The starting design was an 82-residue minibinder modelled against an ester cyclase from Sphaerisporangium. Its first helix supplied most of the interface, supported by helix 2, the following loop and helix 4.

Target sequence: MSETREVMVRLTEAYNGHDVEEITRCYAPRAVTVAPGGIAEGLDEIYSYYAEWIGAFPDSVVTPSLLVTAGESTILEFMVTGTHTGSLILAEGEVAEATGRPIAIRCCSVCTVENGAVSSHRLYYDQLELAAQLGYPMPSRDRAF

Starting binder sequence: NPDDVDFDSPVFKFKLKLILRRGVQAGLEAEELARKIRGLPGVPPPTDAVIEAARDVLATVPADDSDALDAGVDRVRDAIKQ

Modelled complex:
Amino acid sequence: MSETREVMVRLTEAYNGHDVEEITRCYAPRAVTVAPGGIAEGLDEIYSYYAEWIGAFPDSVVTPSLLVTAGESTILEFMVTGTHTGSLILAEGEVAEATGRPIAIRCCSVCTVENGAVSSHRLYYDQLELAAQLGYPMPSRDRAF
Amino acid sequence: NPDDVDFDSPVFKFKLKLILRRGVQAGLEAEELARKIRGLPGVPPPTDAVIEAARDVLATVPADDSDALDAGVDRVRDAIKQ
Repeated sequence: MSETREVMVRLTEAYNGHDVEEITRCYAPRAVTVAPGGIAEGLDEIYSYYAEWIGAFPDSVVTPSLLVTAGESTILEFMVTGTHTGSLILAEGEVAEATGRPIAIRCCSVCTVENGAVSSHRLYYDQLELAAQLGYPMPSRDRAF
Repeated sequence: NPDDVDFDSPVFKFKLKLILRRGVQAGLEAEELARKIRGLPGVPPPTDAVIEAARDVLATVPADDSDALDAGVDRVRDAIKQ
């Protein structure tokens, strides 16, 4: 198993243990995470990002479906499932109070791993799908433009 | 516990940063940005100080300038605590 693959496995296991400290240890000190929900720069913000997400979905599970590694680069496709029981900031900046609704979101992460730690993390998922699953209206031409 | 929100915590400041960044990117009005900030757990109804702090962020902070956003977060957070 390559060093890159080992880090991604550890990150997945740390997430599924909901151990935000251990998740954060998978990242380099100046790592940047770019997600549809926002940008987290450095370890304190990465900690806060995961704390918010896990706080919104404390029973969430990451289920990998594909891990591709090429040198320092890796692609992880996965499903996130969980129940919405804490507040979550949606793409438009709206705060979604707990709905009790389940989610099942397909995600893709593109990571760079350097010296045994994630230095760059680009996360992709469909924010409209997430909002719809939570019962929030989809952005449309009916919203103020 | 929503009633025990620590406005000085890194988690609160990060949530506020997300809202401010998106508000700047979307070109919101100050009152709308203040309304979204109010959506965070434990935040009281916006005062004039909060609306003015939001207006200042909208007028002066680029969405891709993380240091300026951090400074804007501190100004809005301080206004919330007043």

On binder helix 1, Phe14 lay against target Ala40, Glu45, Ser48 and Tyr49, while Lys15, Leu18 and Ile19 gathered around target Ile89. Binder Lys17 formed a salt bridge with target Glu45, and on helix 2, Arg35 and Lys36 both paired with target Glu94. All structures and binding effects described here were predicted computationally, not measured.

## Round 1

Together, Pro10 to His, Phe14 to Tyr and Pro41 to Asn were predicted to leave binding about unchanged. His10 reached target Asp44 and Ser48, and Tyr14 kept the same neighbours, but binder Lys36 lost its hydrogen bond to the target Glu92 backbone. Gains and losses may have cancelled. The starting design remained the reference, the basis for further mutations.

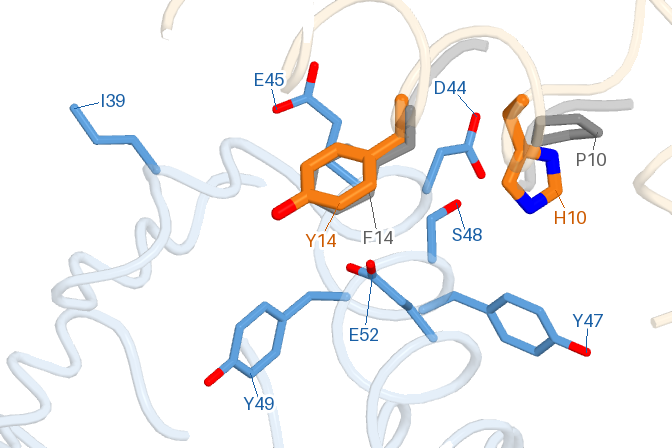
Phe14 to Tyr and Pro10 to His near target Asp44, Ser48 and Tyr49, with old side chains gray, new ones orange and target residues blue. Throughout, dashed lines are the polar contacts of just the one model drawn; a bond that most other predictions lack is treated as absent in the text.

## Round 2

Phe14 to Tyr with Arg22 to Met was expected to enhance affinity. On helix 1, Met22 traded arginine's hydrogen bonds to the target backbone for broader packing, including target Ile89, Leu90 and Gly93, which may suit a flexible, nonpolar chain. Tyr14 added a hydrogen bond to the target Ile39 backbone. Either could have helped, and both entered the reference.

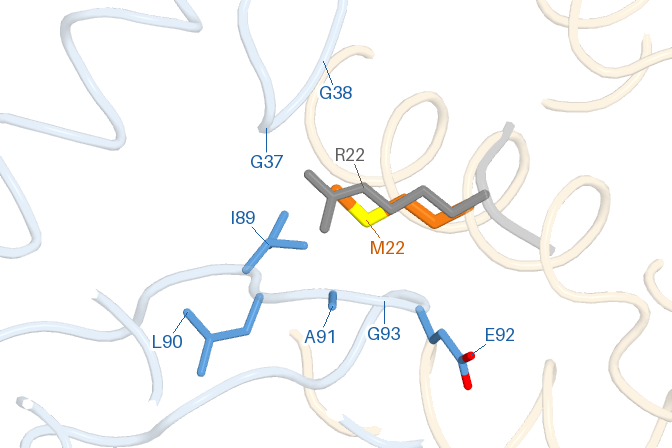
Arg22 to Met beside target Gly37, Ile89, Leu90 and Gly93.

## Round 3

Lys15 to Met and Leu18 to Phe were computed to be strongly unfavorable and were discarded. Met15 lost lysine's contact with target Glu52. Phe18 reached target Gly37 and Ala91, while binder Met22 left target Gly37 and Ile89, suggesting that the ring crowded its neighbour.

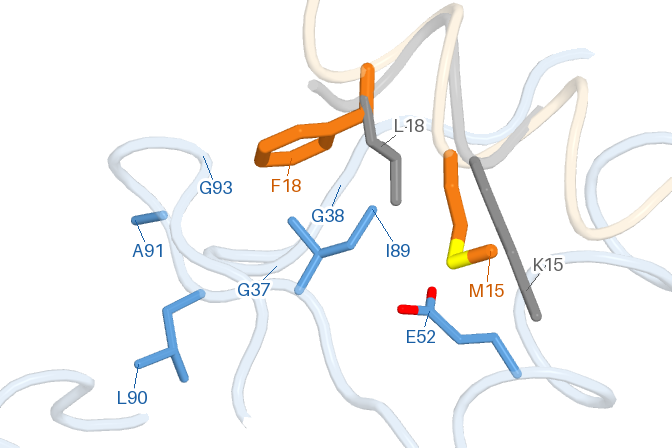
Leu18 to Phe and Lys15 to Met near target Gly37, Glu52 and Ile89.

## Round 4

A variant with Arg21 to Met, Lys36 to Glu and Leu40 to Asn was predicted to bind far worse and was dropped. It could not be placed reliably. Reversing the charge at binder position 36 plausibly turned attraction to target Glu94 into repulsion.

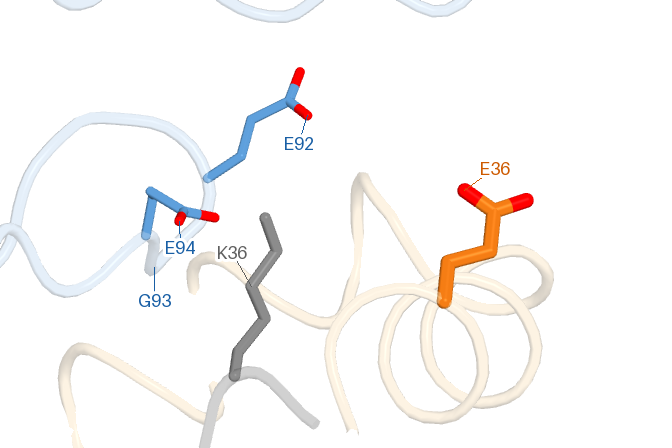
Lys36 to Glu, overlaid on the earlier pose, near target Glu92 and Glu94.

## Round 5

Leu18 to Arg with Glu32 to Asn was expected to reduce affinity sharply, so the reference stood. No dependable pose emerged. Binder Leu18 had rested on target Gly38 and Ile89, where burying a charge would probably be costly.

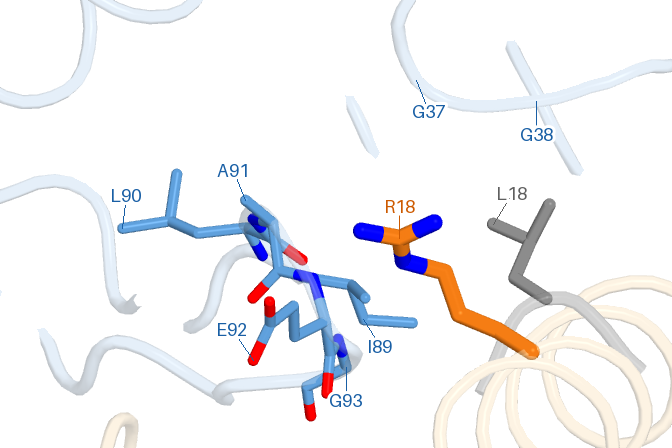
Leu18 to Arg, overlaid on the earlier pose, near target Gly38 and Ile89.

## Round 6

Tyr14 to Phe and Leu40 to Ile were predicted to improve binding and were carried forward. Phe14 kept its packing without the hydroxyl's hydrogen bond, which thus appeared dispensable. In the binder loop, Ile40 gave up target Ile89 and only grazed Val95. Binder Lys17 gained a salt bridge to target Glu41, but the contacts did not clearly explain the improvement.

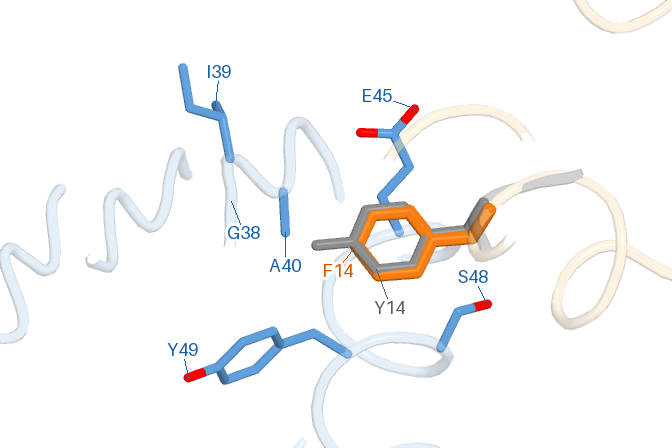
Tyr14 to Phe among target Ile39, Ala40, Glu45 and Tyr49.

## Round 7

The combination of Met22 to Pro, Arg38 to Lys and Asp56 to Glu was computed to be favorable and became the reference. Pro22 touched only target Glu92, whose backbone regained its hydrogen bond from binder Lys36. Proline may have reshaped helix 1 usefully, although Lys38 and Glu56, with no stable target contacts from helices 2 and 3, could have acted indirectly.

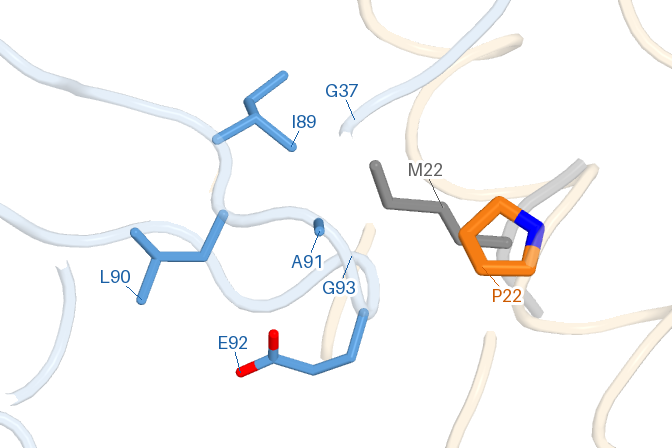
Met22 to Pro beside target Gly37, Ile89 and Glu92.

## Round 8

Pro22 to Asn, Ser66 to Arg and Asp70 to His were predicted to be very harmful and were not kept. Asn22 still touched target Glu92. On helix 4, Arg66 replaced a hydrogen bond to target Glu41 with a salt bridge, and His70 removed a negative charge near target Glu45. These seemingly attractive changes left the result unexplained.

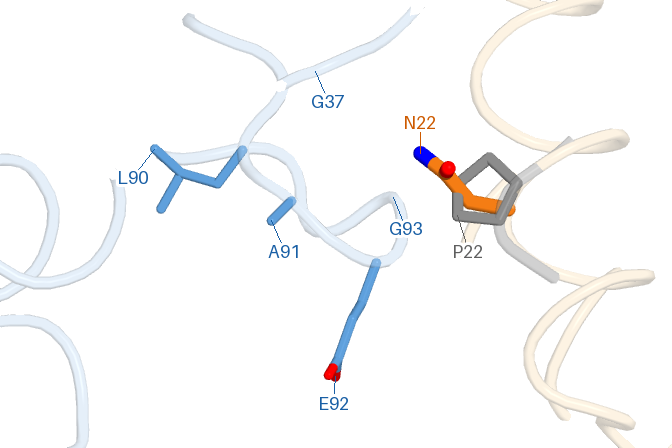
Pro22 to Asn near target Ala91, Glu92 and Gly93.

## Round 9

Introducing Arg21 to Tyr, Lys36 to Pro and Ser66 to Asp was predicted to impair binding severely. The variant had no reliable placement and was set aside. Pro36 removed a charged partner of target Glu94 and may have distorted helix 2, while Asp66 may have repelled target Glu41.

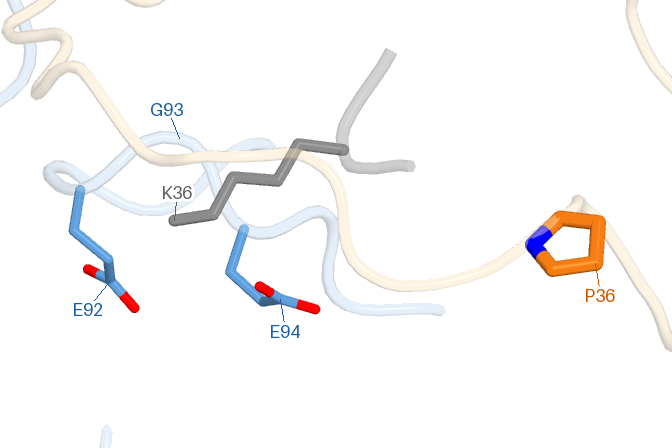
Lys36 to Pro, overlaid on the earlier pose, near target Glu92 and Glu94.

## Round 10

With Phe14 to Tyr, Pro22 to Tyr and Lys36 to Leu, the design was predicted to bind much worse than the reference, which was retained. Tyr14 again hydrogen-bonded to the target Ile39 backbone. Leu36 lay against target Gly93 and Glu94 but could supply neither lysine's salt bridge nor its hydrogen bond, a possible source of the loss.

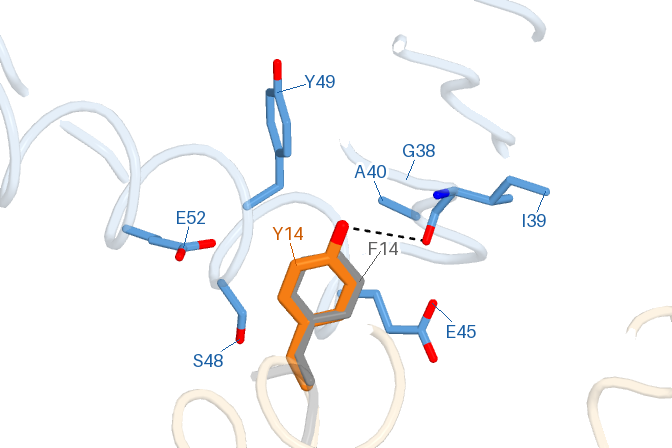
Phe14 to Tyr among target Ile39, Glu45 and Tyr49.

## Round 11

Pro10 to Val, Val11 to Ile and Lys36 to Arg were computed to be highly unfavorable and were rejected. Val10 met target Asp44, and Ile11 kept valine's partners. Arg36 preserved the hydrogen bond to target Glu92 but not the salt bridge to Glu94, suggesting that geometry mattered as well as charge.

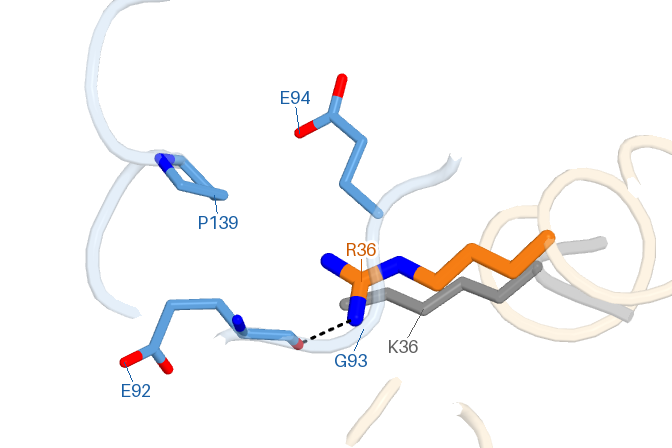
Lys36 to Arg beside target Glu92, Gly93 and Glu94.

## Round 12

Val11 to Leu, Arg21 to Leu and Pro22 to Ile were expected to reduce affinity greatly, leaving the reference in place. Leu11 lost target Tyr47, and Leu21 lost target Ile39. Ile22 added target Gly93, apparently too little to compensate along helix 1.

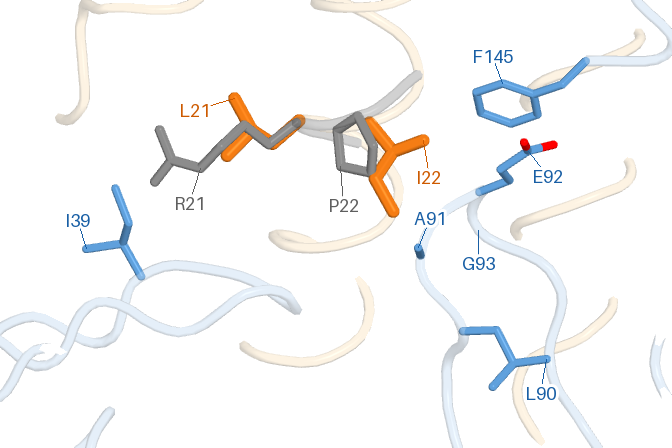
Pro22 to Ile and Arg21 to Leu near target Ile39, Glu92 and Gly93.

## Round 13

Pairing Phe14 to Gln with Ile19 to Leu was predicted to be severely harmful, and neither was adopted. The binding pose was uncertain. Polar glutamine probably could not replace the broad aromatic surface that had covered target Ala40, Glu45, Ser48 and Tyr49.

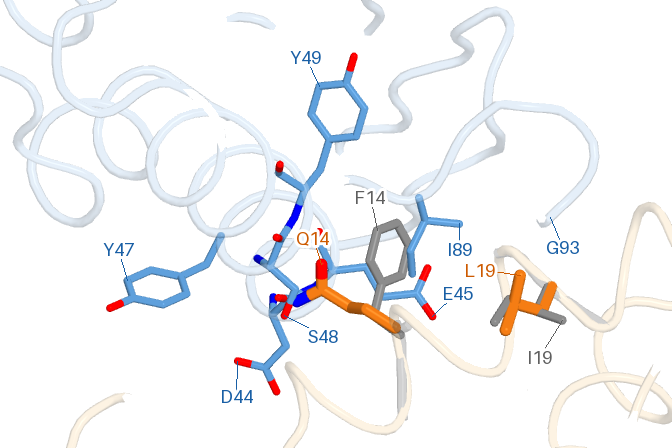
Phe14 to Gln and Ile19 to Leu, overlaid on the earlier pose, near target Tyr49 and Ile89.

## Round 14

Lys17 to Glu and Leu18 to Phe were predicted to impair binding greatly and were discarded. No trustworthy pose was obtained, but Glu17 would be expected to repel target Glu45, and Phe18 may again have been too bulky.

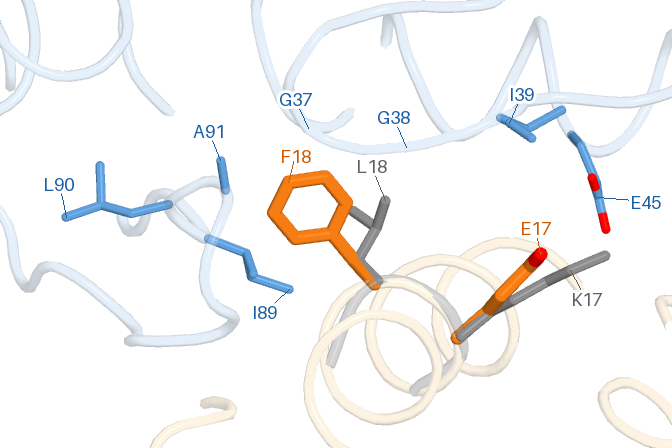
Leu18 to Phe and Lys17 to Glu, overlaid on the earlier pose, near target Glu45 and Ile89.

## Round 15

The set of Val11 to Ile, Arg35 to His and Pro41 to Leu was computed to be very unfavorable and was dropped. Ile11 lost target Tyr47, His35 lost the salt bridge to target Glu94, and Leu41 lost target Ser87. Any of these could have contributed.

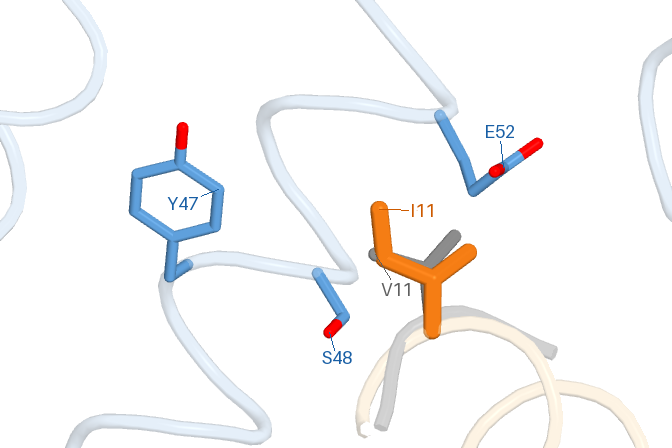
Val11 to Ile near target Tyr47, Ser48 and Glu52.

## Round 16

Ile19 to Leu with Gly39 to Glu was expected to reduce affinity steeply, and the reference held. Leu19 no longer reached target Ile89. Glu39 met target Val95, but binder Arg35 lost its salt bridge and Lys36 its hydrogen bond, perhaps because the added side chain shifted helix 2.

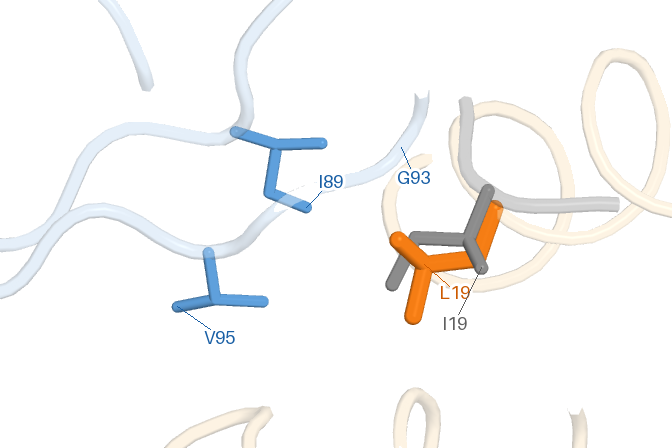
Ile19 to Leu beside target Ile89, Gly93 and Val95.

## Round 17

Leu18 to Ser and Lys36 to Tyr were predicted to be highly harmful and were not retained. The complex could not be modelled with confidence. Small, polar serine presumably covered target Ile89 poorly, and tyrosine lacked the charge to pair with target Glu94.

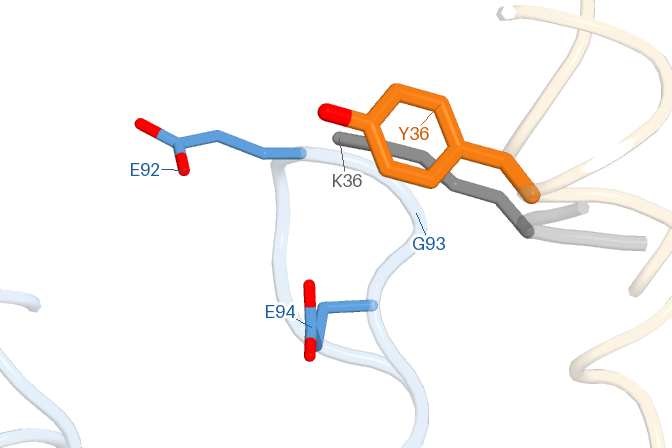
Lys36 to Tyr near target Glu92, Gly93 and Glu94.

## Round 18

A design carrying Phe14 to Tyr, Pro22 to Leu and Arg35 to Met was predicted to bind far worse and was rejected. Tyr14 kept the ring's packing, and Leu22 added target Gly93. However, Met35 lost the salt bridge to target Glu94 and binder Lys36 lost its hydrogen bond, which may have loosened helix 2 from the target.

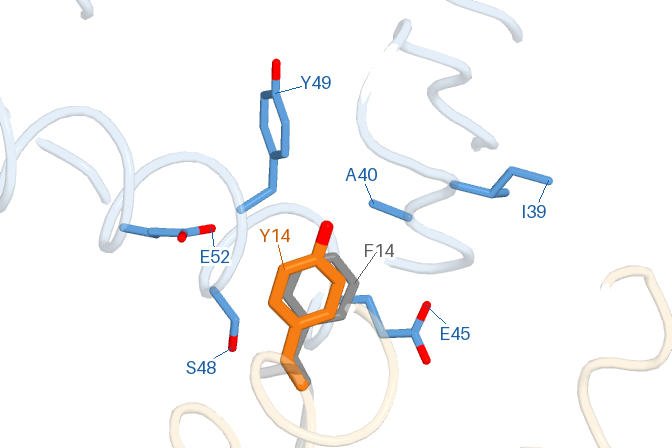
Phe14 to Tyr near target Ala40, Ser48 and Tyr49.

## The final design and the target's preferences

The best design came from round 7 and was predicted to bind far better than the start. Its net mutations were Arg22 to Pro, Arg38 to Lys, Leu40 to Ile and Asp56 to Glu, and its interface was modelled with confidence.

Final binder sequence: NPDDVDFDSPVFKFKLKLILRPGVQAGLEAEELARKIKGIPGVPPPTDAVIEAAREVLATVPADDSDALDAGVDRVRDAIKQ

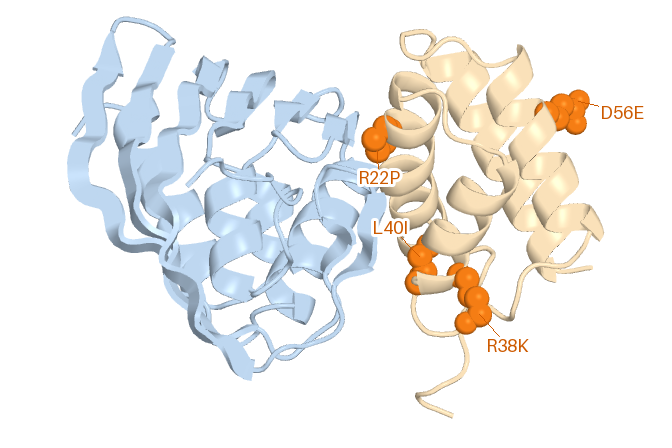
The final complex, with the target pale blue, the binder pale orange and side chains differing from the start as orange spheres.

Because mutations always came in groups, preferences at single positions remained inferences. The predictions favored an aromatic ring at binder position 14, Phe or possibly Tyr, against target Ala40, Glu45, Ser48 and Tyr49. They also favored aliphatic side chains along helix 1, with binder Val11 against target Tyr47 and Ser48, and binder Leu18 and Ile19 against target Ile89. Binder Lys15 and Arg21 added packing, and the best design placed a compact Pro22 beside target Glu92.

Around this core, the predictions favored positive charges facing the target's glutamates: binder Lys17 for target Glu45, and binder Arg35 and Lys36 for target Glu94, with Lys36 also bonding to the target Glu92 backbone. They disfavored designs that removed or reversed these charges, replaced Lys36 even with arginine, put polar side chains in place of the ring at 14 or the leucine at 18, or enlarged position 18. Extra contacts alone did not reliably signal better predicted binding.